# An antibody against an autoinducer 2-degrading protein

The target was an autoinducer 2-degrading protein from Spirochaetaceae. The site was a mostly helical surface, with charged side chains set among hydrophobic ones.

Target sequence: MIAKPSQLSYRIGMEVRVVTICVKPEYYDQFEEVTAKNHAASLEEPGVVRFDVLKDEQNPGVYALYEMYRDSGAILAHKESRHYKAWRDQVEPMMEHPRHGMDFTLLYPEKTGKD

Starting antibody Fv: VH: QVQLQESGPGLVKPSETLSLTCTVSGGSISLIRYDLGWIRQPPGKGLEWIGSIFYRESTDYNPSLKSRVTISVDTSKNQFSLKMNSMTAADTAVYYCARTRDDDDDDDDDGSFFGFAYWGQGTLVTVSS VL: QSALTQPPSVSGAPGQRVAISCTGSSAMKSEILIAHWYQQLPRTAPKLLIYGNNKRPSGVPDRFSGSQSGTSASLVITGLQPEDEADYFCQSYHLLKSQSVFGTGTKVTVL

In silico complex, binder last:
């Protein structure tokens, strides 16, 4: 039995990573400022489709990153980038505890608006 | 064991261009895992970062030197280079090449990437007529 | 480019404790100072002594330690020995300006 061509297409599908971050009160402004630079640089990566920085309206200091990648290889490329490493080094001491990441396969929408 | 070695002229005339090369041994250059940099030290004075070359051969330079400095890499020769135009007596210094820590081995080791773990022995460049 | 500020010199007798400060400029107030420390013996290249504020590379004695608070970092040498007489530099990466910045340097004298 041979592998179906459609299964190979499935392995290239969009990947979403949602990262929840809890920031110490003394670092809210600094976190947002350094994260803005990482956001701008991440959007220049060819494998990054979206990179949204979200702030919890109910819980001060709680943030989420909604990151959409063309495939899992693009996630690896992001973590190997210099702007990610610079951001990581700055924000990890700002966190109340280690950030929590969840990985998803995009089910809907089936297409994105990014050209 | 990774080692860095500077090579180039020890004497440069005013207004001329300095060209230095750093040869890396004990491992292949990988700009994915670390930065390569040039740092100088005028006699009896402190360390001054000149610039770095990193992922996809992108460069950052000290703003006070940026207009005269080019850093490049040749991975086939396992070398990276510094070119500095319009040299003056104020540019007399020991020039070091350096490499940051390998991020791979310390993935949970935050704050570590931008420290320069490997240094050449340094080469004195004197700017004199 | 603004250097990180260090005292020009500190001194201590053998066995004593010395501390060296490293302070970022006001332009760095939006960032945590992540200090890397170098020991430079006479006529030698700098050697990485502490990285990421408080981590020691293999082979560095545990009498060297580092810490950080806000825009300031500190290198502490306990049990001071004659071979510790050297220049010490801090260094940090300024993320918002995309610049690596060295401190002004501190000469440690062992009395």
């Amino acid at each position: 039995m041979i592998a179906k061509p459609s299964q190979l297409s499935y392995r290239i599908g969009m990947e979403v990573r949602v990262v929840t971050i809890c920031v110490k009160p003394e670092y809210y402004d600094q976190f947002e400022e350094v994260t803005a630079k990482n956001h701008a640089a991440s959007l220049e990566e060819p494998g990054v489709v979206r990179f949204d920085v979200l702030k919890d309206e109910q819980n001060p200091g709680v943030y989420a990153l909604y990151e959409m990648y063309r495939d899992s290889g693009a996630i690896l490329a992001h973590k190997e980038s210099r702007h990610y490493k610079a951001w990581r080094d700055q924000v990890e001491p700002m966190m109340e505890h280690p950030r929590h990441g969840m990985d998803f396969t995009l089910l809907y929408p089936e297409k994105t608006g990014k050209d | 064991q990774v080692q860095l070695q500077e090579s180039g002229p020890g004497l440069v005339k005013p207004s001329e261009t300095l060209s230095l090369t750093c040869t890396v041994s004990g491992g292949s250059i990988s700009l994915i895992r670390y930065d390569l940099g040039w740092i100088r030290q005028p006699p009896g004075k402190g360390l001054e970062w000149i610039g770095s070359i990193f992922y996809r051969e992108s460069t950052d330079y000290n703003p006070s030197l940026k207009s005269r400095v080019t850093i490049s890499v040749d991975t086939s020769k396992n070398q990276f280079s510094l070119k500095m135009n319009s040299m003056t007596a104020a540019d007399t210094a020991v020039y070091y090449c350096a490499r940051t820590r390998d991020d791979d081995d310390d993935d949970d080791d935050d704050g570590s990437f931008f420290g320069f773990a490997y240094w050449g022995q340094g080469t004195l460049v004197t700017v004199s007529s | 480019q603004s250097a990180l500020t260090q005292p020009p010199s500190v001194s201590g007798a053998p066995g004593q404790r010395v501390a060296i400060s490293c302070t970022g400029s006001s332009a760095m107030k939006s960032e945590i100072l992540i200090a890397h420390w170098y020991q430079q013996l006479p006529r030698t290249a700098p050697k990485l002594l502490i990285y990421g504020n408080n981590k020691r590379p293999s082979g560095v004695p545990d009498r060297f330690s580092g810490s950080q608070s806000g825009t300031s970092a500190s290198l502490v040498i306990t049990g001071l020995q004659p071979e510790d007489e050297a220049d010490y530099f801090c260094q940090s990466y300024h993320l918002l300006k995309s610049q690596s910045v060295f401190g002004t340097g501190t000469k440690v004298t062992v009395l």

All structures and binding effects here were predicted by computer, and none was measured. Antibody residues carry H: or L: for the heavy or light chain, target residues have no prefix, and numbering is sequential along each chain.

## Around Arg82

The first candidate, H:D60E, lengthened an aspartate that formed a salt bridge with Arg82. It seemed not to matter for predicted binding, so the starting antibody remained the working design. Glutamate kept the bridge, suggesting that either acid could reach.

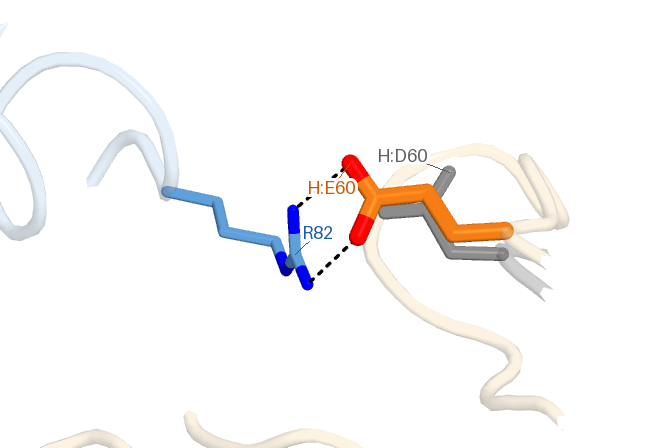
H:D60E beside Arg82, with the old side chain gray, the new one orange and the target blue. Throughout, dashed lines are the polar contacts of just the one model drawn; some don't hold up in repeat predictions, and the text doesn't count them.

Next came H:F113M, H:F114N and L:Y93F. H:Phe113 had rested on Lys85 and H:Phe114 on Arg82 and Ala86, while L:Tyr93 hydrogen-bonded to Arg82. In short, the prediction was far worse. No reliable pose emerged; losing two rings and a hydroxyl may have undermined the interface, but their effects could not be separated.

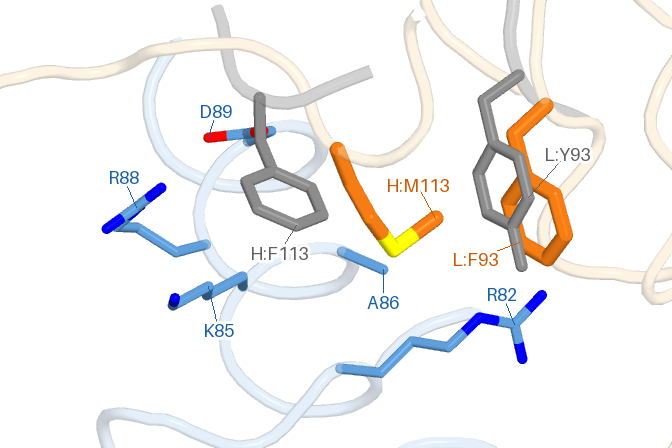
H:F113M and L:Y93F with Arg82, Lys85, Ala86, Arg88 and Asp89.

H:F54W, L:S30N and L:Y93L changed two aromatics lying against Arg82 and a serine hydrogen-bonded to Glu33. This candidate was predicted to fall far short of the working design. It could not be placed confidently, leaving no contacts to explain why.

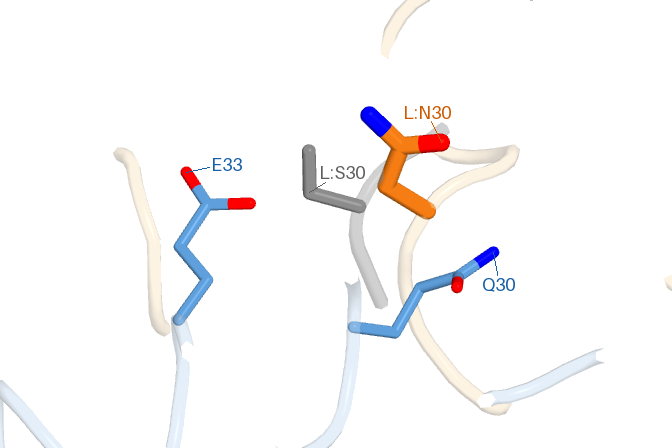
L:S30N with Gln30 and Glu33.

H:Y55H replaced a CDR-H2 tyrosine that had no consistent target contact. Binding was expected to rise, and this became the working design. Histidine made no consistent contact either. The H:Phe113 backbone gained a hydrogen bond to Asp89, so the benefit may have been indirect.

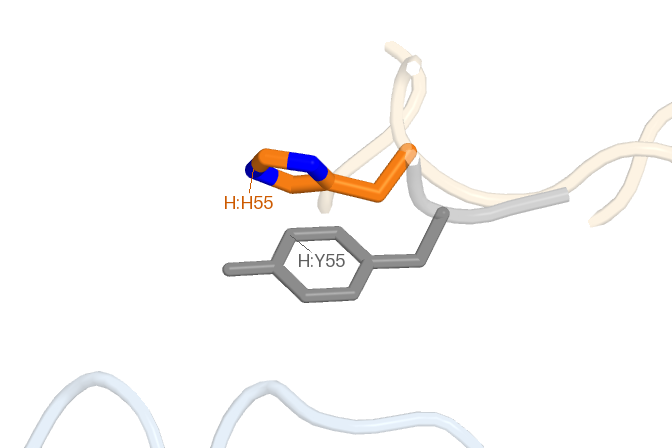
H:Y55H, with no target residue close enough to draw.

## Across the helices, from Glu33 to Asp89

H:G111R, H:F114R and L:S30L altered a glycine grazing Asp89, the ring on Arg82 and Ala86, and the serine against Glu33. Together they seemed to hurt predicted binding severely. No dependable pose was found. An arginine beside Arg82 could have been repelled, though that mutation was never isolated.

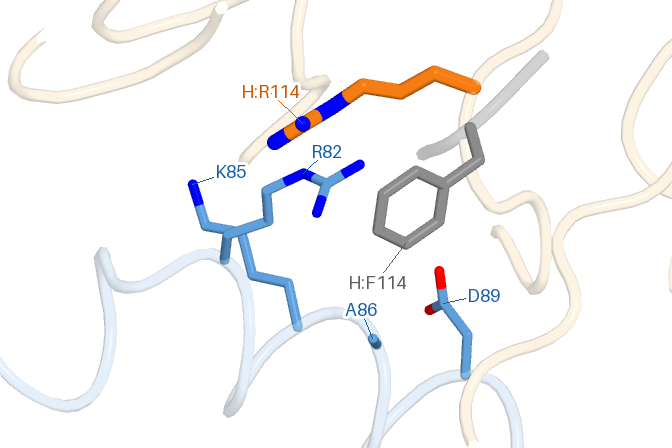
H:F114R with Arg82, Lys85, Ala86 and Asp89.

The next candidate carried H:I32Q, H:D35T and L:S98H. The old residues had, respectively, leaned on Glu80, formed a salt bridge with Arg82 and hydrogen-bonded to Lys37. The computed verdict was much worse. The binding geometry was uncertain, and removing an acid from Arg82 was only one plausible cause.

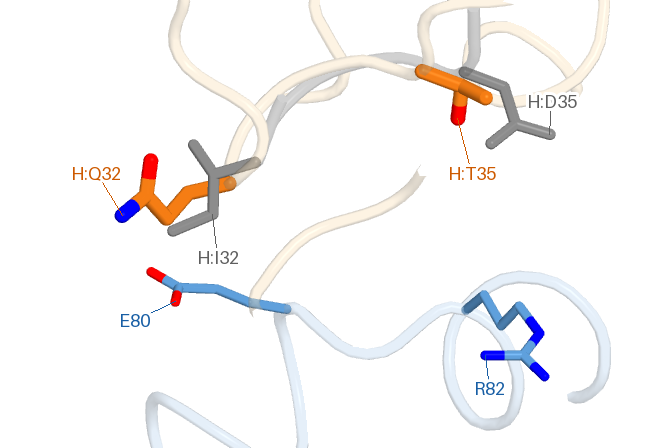
H:I32Q and H:D35T with Glu80 and Arg82.

L:L96D replaced a CDR-L3 leucine that lay across Glu33, Val34 and Lys37, its backbone hydrogen-bonded to Lys37. In the prediction, it underperformed the working design. Aspartate held no stable contact, and neighboring L:Leu95 lost Val34 and Lys37, although the heavy chain gained contacts with Glu80 and Arg17. A short acid probably suited neither hydrophobic Val34 nor negative Glu33.

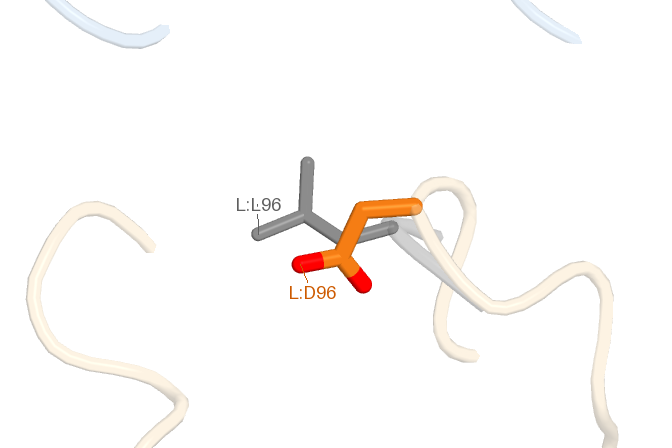
L:L96D, with the old binder laid onto the new pose and no target residue close enough to draw.

L:I34L shifted the branch point of a CDR-L1 side chain touching Asp89 and Gln90. Binding was expected to fall. Leucine kept only Asp89, and losses elsewhere included the H:Phe113 backbone hydrogen bond. Since the two residues are isomers, shape likely mattered more than hydrophobicity.

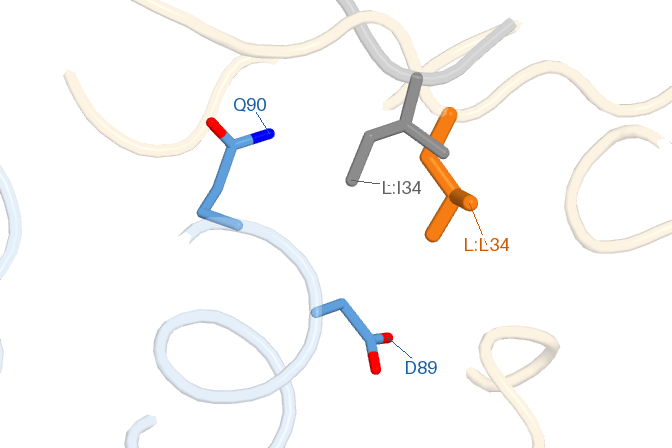
L:I34L with Asp89 and Gln90.

## The rings near Lys85

H:F113D, L:L96Q and L:K97D changed the ring on Lys85, the leucine over Glu33, Val34 and Lys37, and a lysine brushing Lys37. The combination appeared very damaging to predicted binding. No trustworthy pose resulted. Offering acids to the target's lysines perhaps could not repay the lost hydrophobic packing.

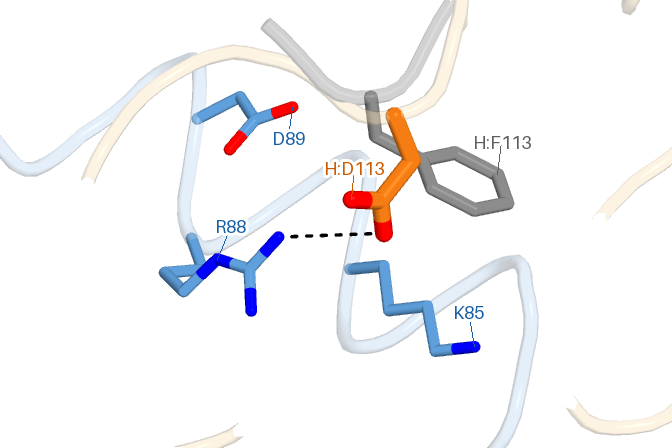
H:F113D with Lys85, Arg88 and Asp89.

H:F114Y added a hydroxyl to the CDR-H3 ring on Arg82 and Ala86. Put briefly, the prediction was far worse. Tyrosine kept both contacts, but H:Ile32 lost Glu80, L:Ile34 lost Gln90 and H:Phe113 lost its hydrogen bond to Asp89. Accommodating the hydroxyl may have displaced the surrounding loops.

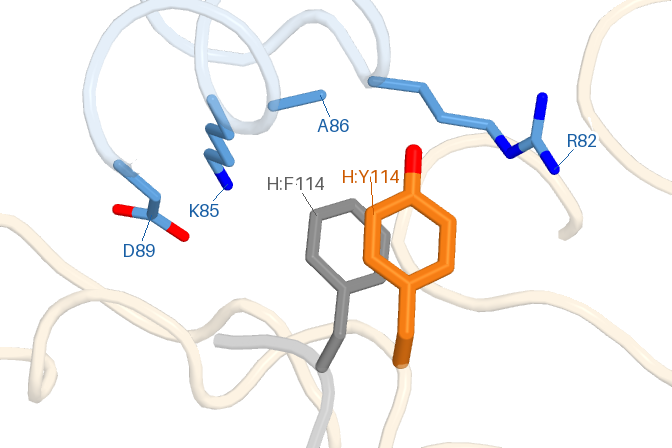
H:F114Y with Arg82, Lys85, Ala86 and Asp89.

H:F54D put an acid in place of a CDR-H2 ring covering Glu80, Ser81, Arg82 and Lys85. This candidate outperformed the working design in the prediction and replaced it. Aspartate only grazed Arg82, but H:His55 now lay against Glu80 and hydrogen-bonded to it, and H:Arg56 reached Ala77. The smaller residue may have let the loop settle closer, with a charge suited to the basic surroundings.

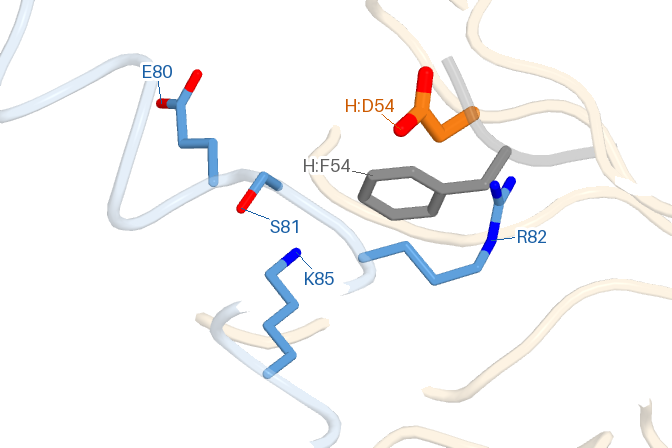
H:F54D with Glu80, Ser81, Arg82 and Lys85.

## The Glu33 edge and the heavy-chain loops

L:L96R exchanged the leucine resting on Glu33 and Val34 for arginine. Binding was expected to drop sharply. Arginine formed a salt bridge with Glu33 and kept the backbone bond to Lys37, but the leucine's packing vanished, as did the hydrogen bond from L:Ser30 to Glu33. Both charges had now fared poorly here, suggesting that nonpolar packing was what counted.

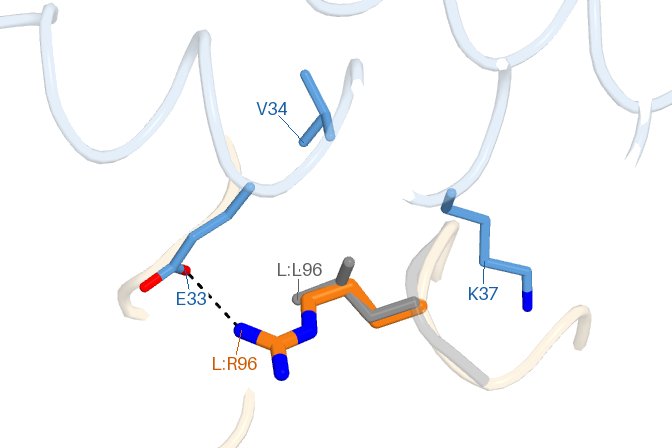
L:L96R with Glu33, Val34 and Lys37.

H:D60E, H:F113Y and L:S30G changed an acid paired with Arg82, the ring on Lys85 and the serine bonded to Glu33. They seemed to help predicted binding, and all three entered the working design. Glutamate and tyrosine preserved their predecessors' contacts, while glycine merely skimmed Gln30, Glu33 and Val34. H:Asp54 gained a salt bridge with Arg82 and H:Ile32 a backbone hydrogen bond to Lys85, perhaps outweighing losses such as the H:His55 hydrogen bond. No single mutation could be credited, and H:D60E alone had been neutral in the starting antibody.

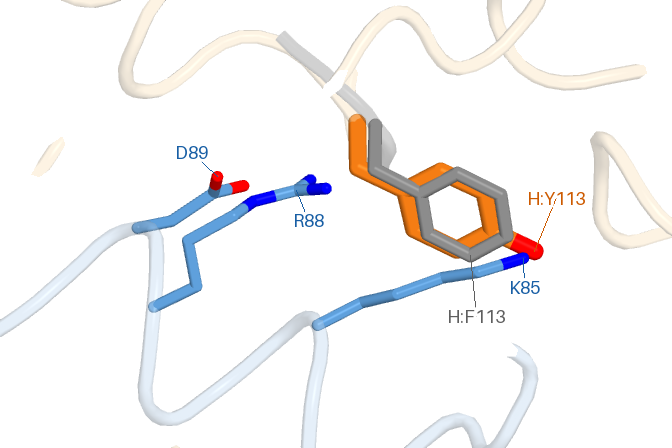
H:F113Y with Lys85, Arg88 and Asp89.

H:G111S, H:F114T and L:K29Y replaced the glycine near Asp89, the ring on Arg82 and Ala86, and a lysine just reaching Gln30. The computed result was far worse. Serine settled against Asp89, but threonine and the new tyrosine made no lasting contact, and H:Tyr113 lost its bond to Asp89. Losing H:Phe114 was a likely contributor, since every candidate that changed it fared badly.

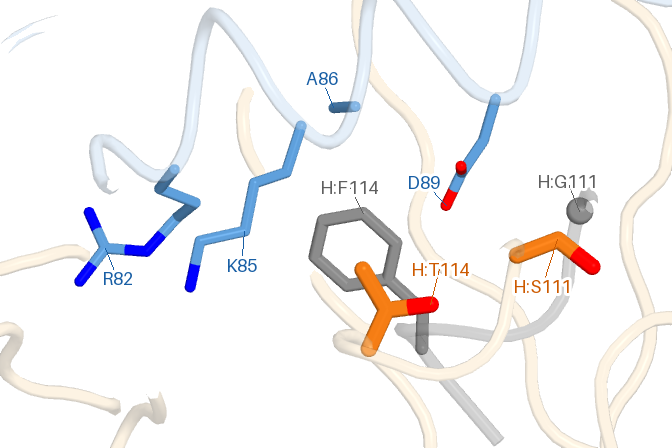
H:F114T and H:G111S with Arg82, Lys85, Ala86 and Asp89.

## The whole interface

The best design carried H:F54D, H:Y55H, H:D60E, H:F113Y and L:S30G. It was predicted to bind far better than the start, with a confidently modelled interface.

Final sequences: VH: QVQLQESGPGLVKPSETLSLTCTVSGGSISLIRYDLGWIRQPPGKGLEWIGSIDHRESTEYNPSLKSRVTISVDTSKNQFSLKMNSMTAADTAVYYCARTRDDDDDDDDDGSYFGFAYWGQGTLVTVSS VL: QSALTQPPSVSGAPGQRVAISCTGSSAMKGEILIAHWYQQLPRTAPKLLIYGNNKRPSGVPDRFSGSQSGTSASLVITGLQPEDEADYFCQSYHLLKSQSVFGTGTKVTVL

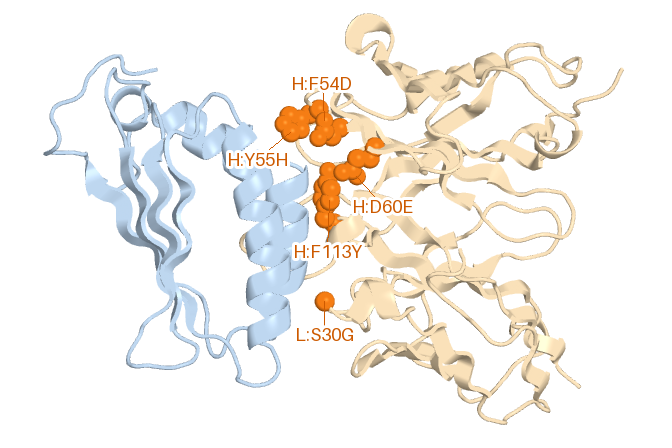
The final complex, with the target pale blue, the binder pale orange and side chains that differ from the start as orange spheres.

The predictions favored surrounding Arg82 with acids at H:35, H:54 and H:60 and with the rings of H:Phe114 and L:Tyr93. They also favored an aromatic at H:113, lying on Lys85 with its backbone bonded to Asp89. The light chain supplied hydrophobic packing through L:Leu95 and L:Leu96 around Val34, L:Ile34 on Asp89 and Gln90, and the untested L:Ile32 on Tyr27, Pro93 and Met94.

They argued against a charge at L:96, leucine at L:34 and even an added hydroxyl on H:Phe114. The clearest room for change lay in CDR-H2, where smaller polar residues at H:54 and H:55 were preferred to the original large rings.